# Fitting a helical minibinder to a zeta toxin domain

The chemical problem at this site was how to cover a surface on which nonpolar side chains lie among acidic and basic ones. A binder has to exclude water from the greasy parts while leaving nearby charges either solvated or paired. The target was a zeta toxin domain-containing protein from a Planctomycetota bacterium, and the binder was an 84-residue minibinder. All structures and binding outcomes here came from computation, with nothing measured.

Target sequence: MNTVFMTIGFSGSGKSTYAKEYVKYHPDTRIVSPDAFRTMFNGEYKYLPEMDDVITQSTFDAAENLLQAGYNVIIDCGNLTKADDRRGKWKNLHADKFVAFLMPTHKPVDWYVKRRKRKPHRKMDLVTLVETEMRAFEPPTLDEFDEIVRIK

Starting binder sequence: ESEDEKEVREILAELARVVKNNEEMSKIFEEFLEELDGSMDEDEIIKVLVKLAKVLDKKGGKNSELRSVLKKLNRFLLKFIRRF

Here is the predicted structure of the unmutated complex.
């Protein structure tokens, strides 16, 4: 039985930290991350809009390869909105079960901002980013996921 | 016209239709559209649209049609904000 986990949370909510801790104690589970592919492909952490499709497809293909090899997979990104071209696209992965790892969503904006200051955005501050994420956020539902694990 | 320009134009057109019968929202929307200038670069445009989304979110109440279009706008803005 193969499970796809999706982290769901704002910038600074601890998604990657949770995912890394999880795989430490679950050797049958591995992580894929669009940001890891960005760092690898671009030689450093940066967004290049022309690479977005390649990054997405590479993340999808890596997840499929891990599932075929018998691993469970965590999709480590924000996964904030439902649409078929957002977190809905991961439902096309060949898995038996889909589980959300829902990070805390009710903290004040500055809580998230303090945890994420390592890589400032060039033209838009982290407050604006987190506020926009909060406005865009669509909570996970049991129509989407077999289980929703609310972290902390 | 790029795919992104088409997407934002369609979202703004939908916003115009949704706010048409609310005098306060219509006035807010029109004021923000007037702020948009053909000489603005992408990040100036994005900053204006972020302000619009914030104001409409705060003042827009519980109108489900408006809420739906605002979700589309904020989802679009996430794409650009993450690029920077």
């Amino acid at each position: 039985m193969n499970t796809v986990f999706m982290t769901i949370g704002f910038s600074g909510s601890g998604k990657s930290t949770y995912a890394k801790e999880y795989v430490k104690y679950h050797p049958d589970t591995r992580i894929v991350s669009p940001d890891a592919f960005r760092t690898m492909f671009n030689g450093e952490y940066k967004y290049l809009p022309e690479m977005d499709d390649v990054i997405t497809q590479s993340t999808f293909d890596a997840a499929e390869n891990l599932l075929q090899a018998g691993y469970n997979v965590i999709i480590d990104c924000g996964n904030l909105t439902k649409a078929d071209d957002r977190r809905g696209k991961w439902k096309n992965l060949h898995a038996d079960k889909f589980v959300a790892f829902l990070m805390p969503t009710h903290k004040p904006v500055d809580w998230y901002v303090k945890r994420r200051k390592r890589k400032p955005h060039r033209k838009m501050d982290l407050v604006t980013l987190v506020e926009t994420e909060m406005r865009a956020f669509e909570p996970p539902t049991l129509d989407e996921f077999d289980e929703i694990v609310r972290i902390k | 016209e790029s795919e992104d320009e088409k997407e934002v134009r369609e979202i703004l057109a939908e916003l115009a239709r949704v706010v048409k019968n609310n005098e306060e929202m219509s006035k807010i929307f029109e004021e923000f559209l007037e702020e948009l200038d053909g000489s603005m670069d992408e990040d100036e445009i994005i900053k204006v649209l972020v302000k619009l989304a914030k104001v409409l979110d705060k003042k827009g109440g519980k109108n489900s049609e408006l809420r739906s279009v605002l979700k589309k706008l904020n989802r679009f803005l996430l794409k650009f904000i993450r690029r920077f």

In the starting model, the binder's helices 3 and 4 lay against a target helix that includes T128 through A136, and its C-terminal tail reached the target loops around Y47 and K123. A script chose the substitutions, and each variant was built on the best design so far and compared with it.

## The charged rim and the tail

D57Q, in binder helix 3, ranked lower than the starting design. Both aspartate and glutamine packed against the target's R135, while elsewhere binder R75 lost contact with target R86. Removing a negative charge beside an arginine plausibly cost some electrostatic attraction, even without a salt bridge to break. D57 stayed.

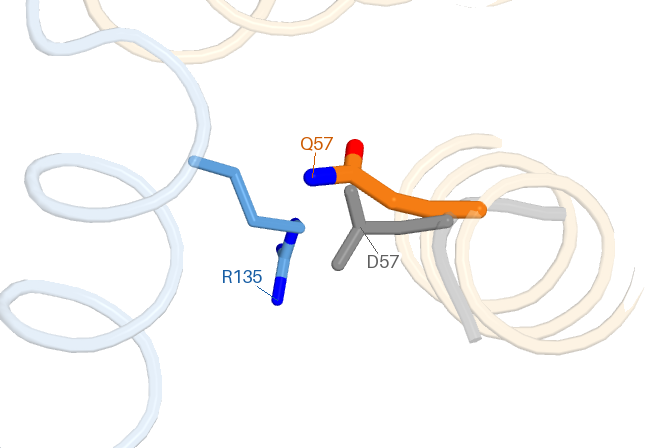
D57Q beside target R135, with the old side chain in gray, the new one in orange and target residues in blue. These views use one predicted model apiece and draw its polar contacts as dashes; the description keeps to bonds found in a majority of the models.

R82Q, near the end of helix 4, left the ranking essentially unchanged. The arginine had packed against target Y47 and hydrogen-bonded to it, but also sat near the like charge of target R38. Glutamine exchanged all of this for a hydrogen bond to target E133. The gains and losses may have cancelled, and the substitution was not kept.

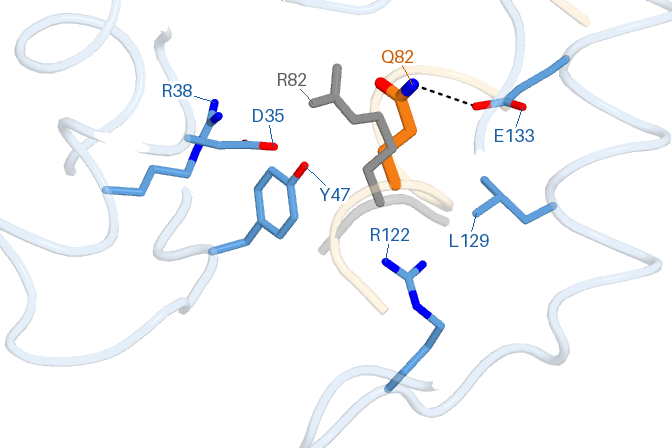
R82Q with target residues including R38, Y47 and E133.

With K71R, in helix 4, predicted binding went up. Lysine had hydrogen-bonded to the backbone of target R135 and F137 and rested against A136. Arginine gave up those bonds, kept the A136 contact and reached target E138. Elsewhere, binder N74 gained contact with target T132, and binder R83 came near the like charge of target K123. A broad guanidinium group beside a glutamate may have been the advantage, although no salt bridge appeared. This became the best design so far.

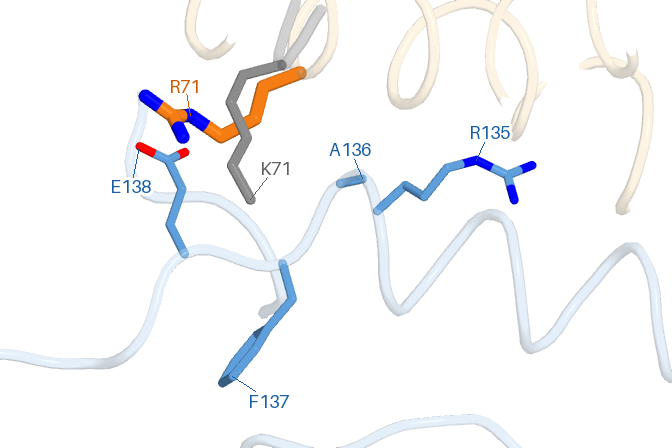
K71R with target R135, A136, F137 and E138.

R82K/F84Y, in helix 4 and the tail, ranked higher than the K71R design. In that design, R82 had touched target Y47 and formed a salt bridge with E133. Lysine lost the bridge but lay against both Y47 and L129, and its backbone hydrogen-bonded to target R122. Tyrosine kept the phenylalanine's contact with target K46, adding contact with H121 and a backbone-to-backbone hydrogen bond with Y47. Binder R83 also moved clear of repulsion with target K123.

The new backbone bonds suggested a better-seated tail, but neither substitution was tested alone, so the credit could not be divided. Both were carried forward.

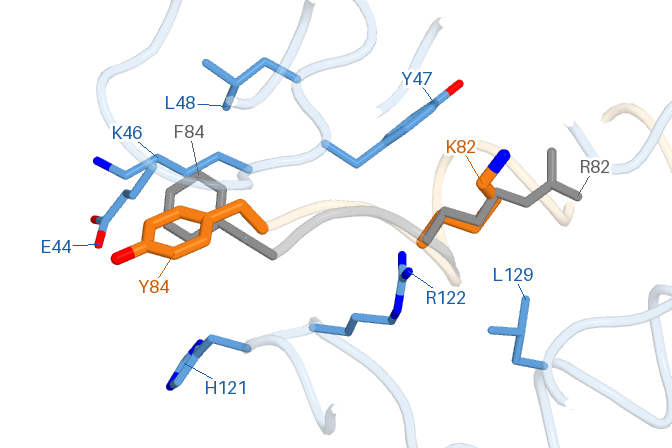
R82K/F84Y among target residues including K46, Y47, H121, R122 and L129.

## Where the helices meet

A53I, in helix 3, ranked far worse. Alanine had only grazed target R135, and isoleucine did no more than that, yet the binder shifted on the target. Binder K47 came away from target M124 and D57 from R135. Binder D43 traded its salt bridge with target K123 for one with R122, which binder E42 also engaged. The branched side chain probably did not fit the original arrangement, and alanine was retained.

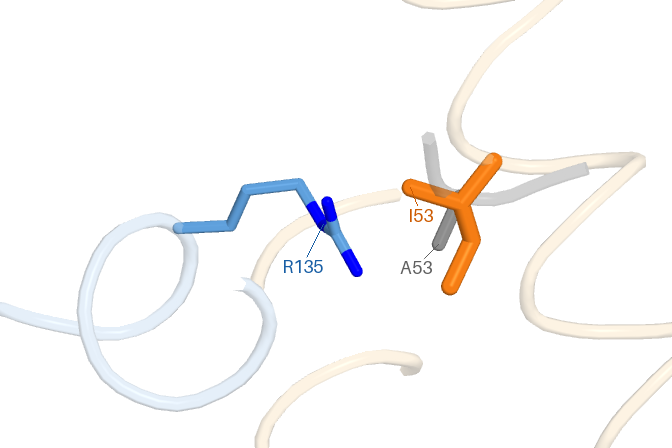
A53I next to target R135.

I81M, in helix 4, was expected to reduce affinity sharply and was dropped. Methionine touched the same target residues as isoleucine: M124, T128, L129 and T132. The losses were nearby, where binder K79 left target P49, and binder K82 lost both its L129 contact and its backbone bond to R122. A compact, branched side chain may have braced this end of the helix in a way that a longer, flexible one could not.

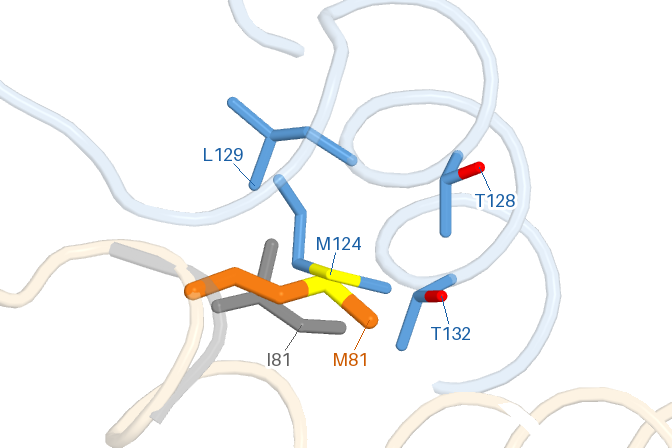
I81M against target M124, T128, L129 and T132.

N74S, also in helix 4, ranked better. Asparagine had contacted target T132, R135 and A136, with a hydrogen bond to R135. Serine kept only the packing against R135 and A136, while binder V50 gained contact with target T128. A smaller residue may have let the helices settle together more comfortably, at a benefit exceeding that of the lost hydrogen bond. S74 joined K71R/R82K/F84Y in the best design so far.

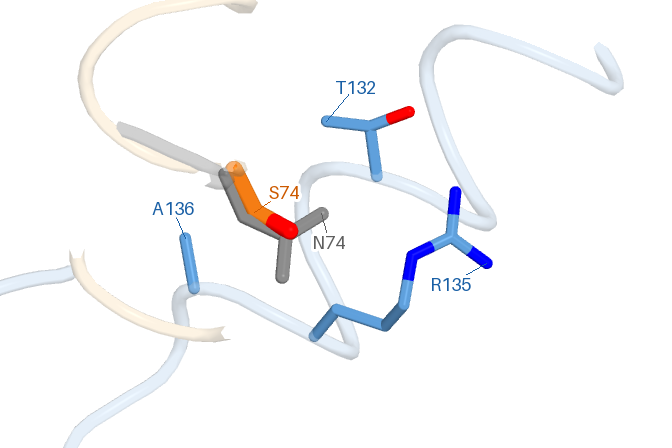
N74S with target T132, R135 and A136.

I81M, now on the S74 background, again sent computed binding far down. This time methionine kept target T128, L129 and T132 but missed M124. Binder V50 lost its T128 contact, K82 its backbone bond to target R122, and R83 its salt bridge with target E50. The smaller residue at 74 had evidently not made methionine any easier to accommodate, and I81 stayed.

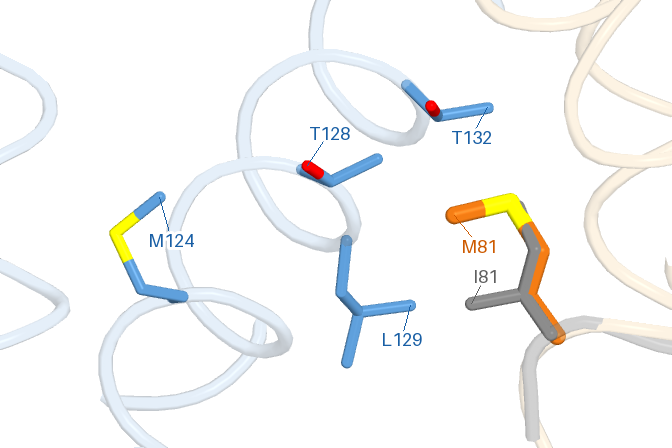
I81M in the S74 background, with target M124, T128, L129 and T132.

## Along the face of helix 4

R75Q ranked lower and was not kept. Arginine had formed a salt bridge with target D85 while lying against the similarly charged R86. Glutamine instead touched target T81 and A136 and hydrogen-bonded to E138 and the A136 backbone. Farther along, binder I81 lost target T128, and the K82 bond to R122 and the R83 bridge to E50 both disappeared. The new polar contacts may have drawn the helix into a position less suited to its C-terminal end.

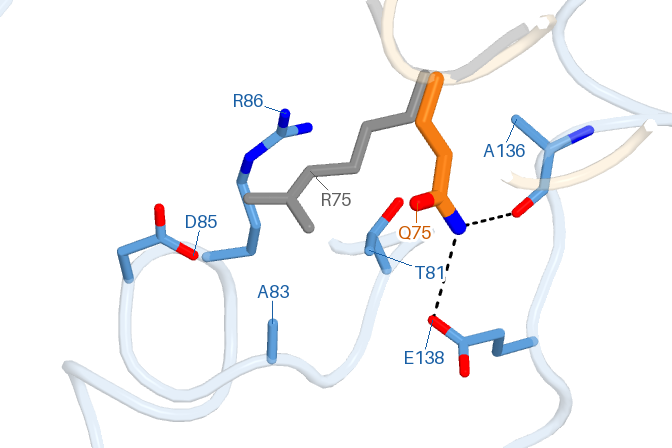
R75Q with target residues including T81, D85, R86, A136 and E138.

For A16G/I81M, the ranking fell steeply. Position 16, in binder helix 1, had no persistent contact with the target as either residue. Methionine again missed target M124, binder K82 lost its contacts with target R122 and L129, and R83 lost its bridge to E50. Glycine can destabilize a helix, but I81M alone had already caused a large drop, so no separate effect of A16G could be established. Both were discarded.

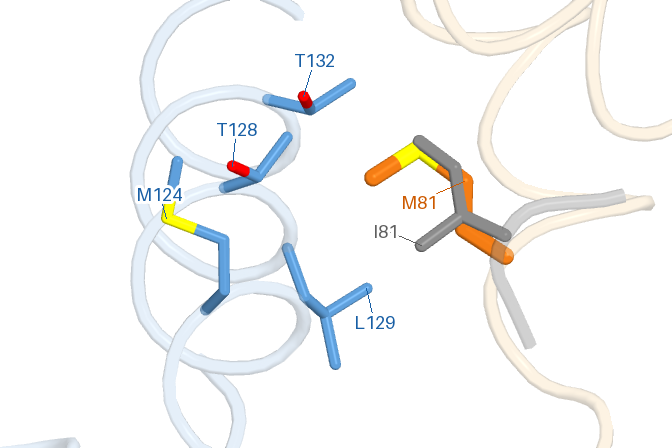
The I81M site of A16G/I81M, with target M124, T128, L129 and T132.

K79V was predicted to reduce affinity. Lysine had stretched across to target Y47 and P49, whereas valine merely brushed R86. The bond from binder K82 to target R122 and the bridge from binder R83 to target E50 were lost too. Lysine's methylene chain can pack against rings while its charge stays in water, and valine was probably too short to do that job. K79 remained.

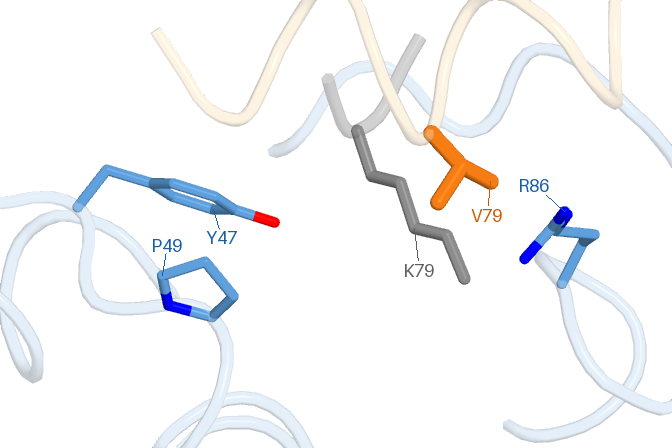
K79V with target Y47, P49 and R86.

L78Q ranked much worse, so leucine was kept. It had lain against target T132 and E133, and glutamine held only the E133 contact. Binder I81 also separated from target T128, and binder R83 lost its packing and backbone hydrogen bond with target K123. Placing an amide in this central position likely carried a desolvation cost, with no new hydrogen bond to repay it.

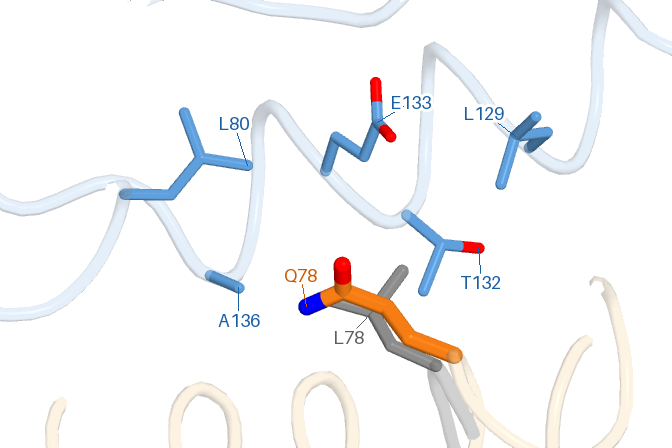
L78Q with target L80, L129, T132, E133 and A136.

## Across helices 3 and 4

Computed binding went down with V50A, in helix 3. Valine had packed against target T128, while alanine made only glancing contact with T128 and R135. Binder A53 gained packing against target R135 and K54 against E131, but R83 lost its backbone bond with target K123. Those gains apparently could not replace the valine's methyl groups against the threonine, and V50 stayed.

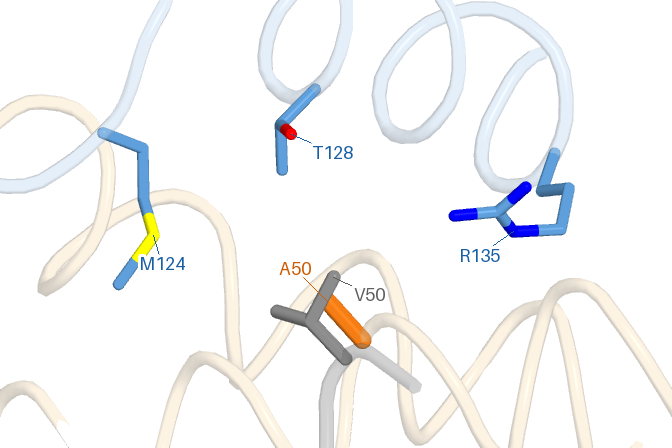
V50A with target M124, T128 and R135.

R75V ranked about level with the best design so far and was not adopted. Valine touched target T81, giving up both the salt bridge with D85 and the like-charge contact with R86. Elsewhere, binder R83 stopped packing against target K123. The arginine's attraction and repulsion may have roughly offset each other. This also suggested that the drop with R75Q had involved more than losing the salt bridge.

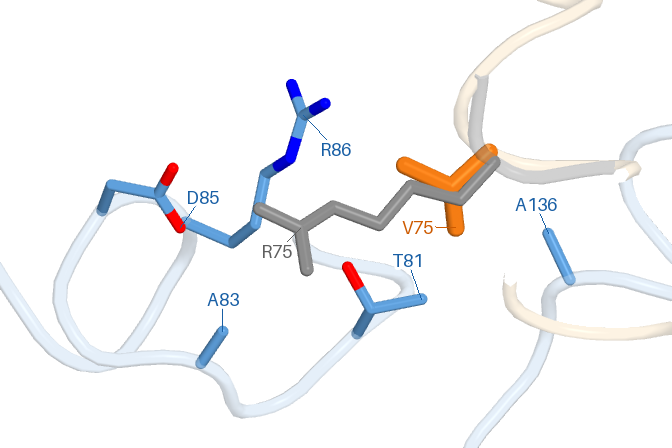
R75V with target T81, A83, D85, R86 and A136.

A53Y ranked far lower and was set aside. Where alanine had sat just within reach of target R135, tyrosine gave no reliable binding pose, so there were no new contacts to interpret. Taken with A53I, the result suggested that this position had little room for a bulky side chain.

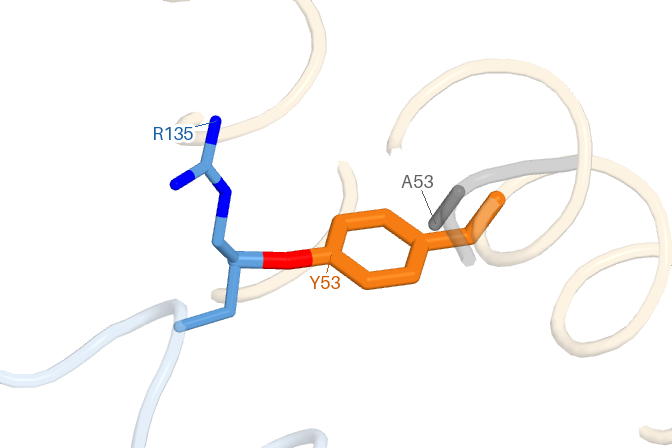
A53Y near target R135.

L78Y was expected to weaken binding greatly and was not kept. Tyrosine retained leucine's contact with target E133 and reached target L80, but lost T132. Binder R83 gained contact with target Y47, while binder I81 left T128 and K82 lost R122 and L129. Like glutamine, the large, polar-tipped ring seemed unable to reproduce leucine's fit against the target helix.

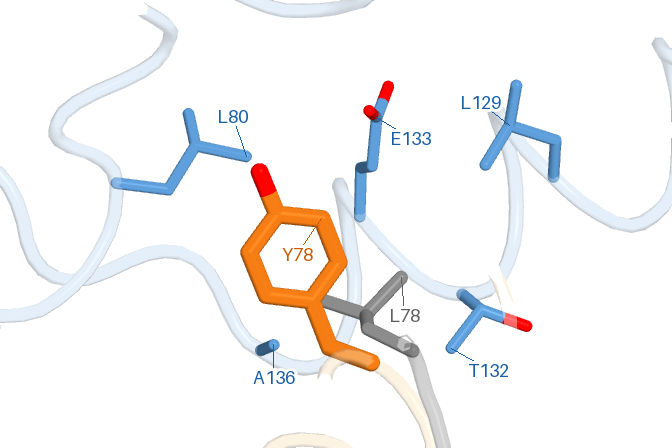
L78Y with target L80, L129, T132, E133 and A136.

## The interface as a whole

The best design overall carried K71R/N74S/R82K/F84Y. It ranked far above the starting design, and its interface was predicted with confidence.

Final binder sequence: ESEDEKEVREILAELARVVKNNEEMSKIFEEFLEELDGSMDEDEIIKVLVKLAKVLDKKGGKNSELRSVLRKLSRFLLKFIKRY

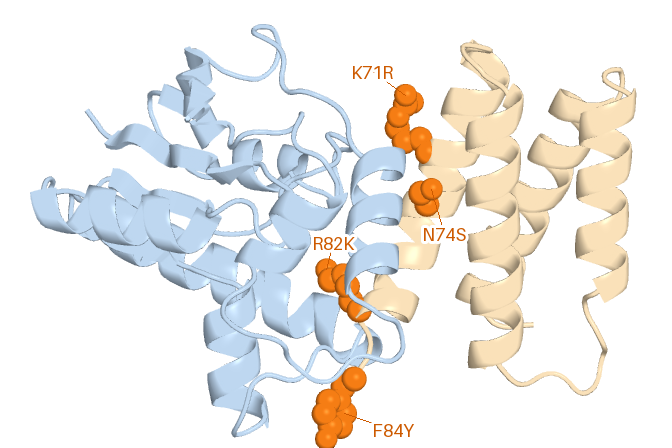
The final complex, with the target in pale blue, the binder in pale orange and the side chains that differ from the start as orange spheres.

The predictions favored closely fitted aliphatic side chains against the target helix: binder I81 on M124, T128, L129 and T132, binder L78 on T132 and E133, and binder V50 on T128. Near target R135 they favored small residues, alanine at 53 and serine at 74, with an acidic residue at 57.

Around that core, they favored arginine at 71 beside target E138, the long lysine at 79 across target Y47 and P49, and K82 together with Y84 against the target loops. Binder D43, K54 and R83 formed salt bridges with target K123, E131 and E50, respectively, but were never varied. Position 75 tolerated arginine or valine, though glutamine ranked lower.

Above all, the predictions argued against bulk at 53, methionine at 81, and glutamine or tyrosine at 78, and less strongly against shortening 50 or 79. An extra hydrogen bond did not reliably improve the ranking, so a substitution was best judged by whether the helix packing and tail contacts survived it.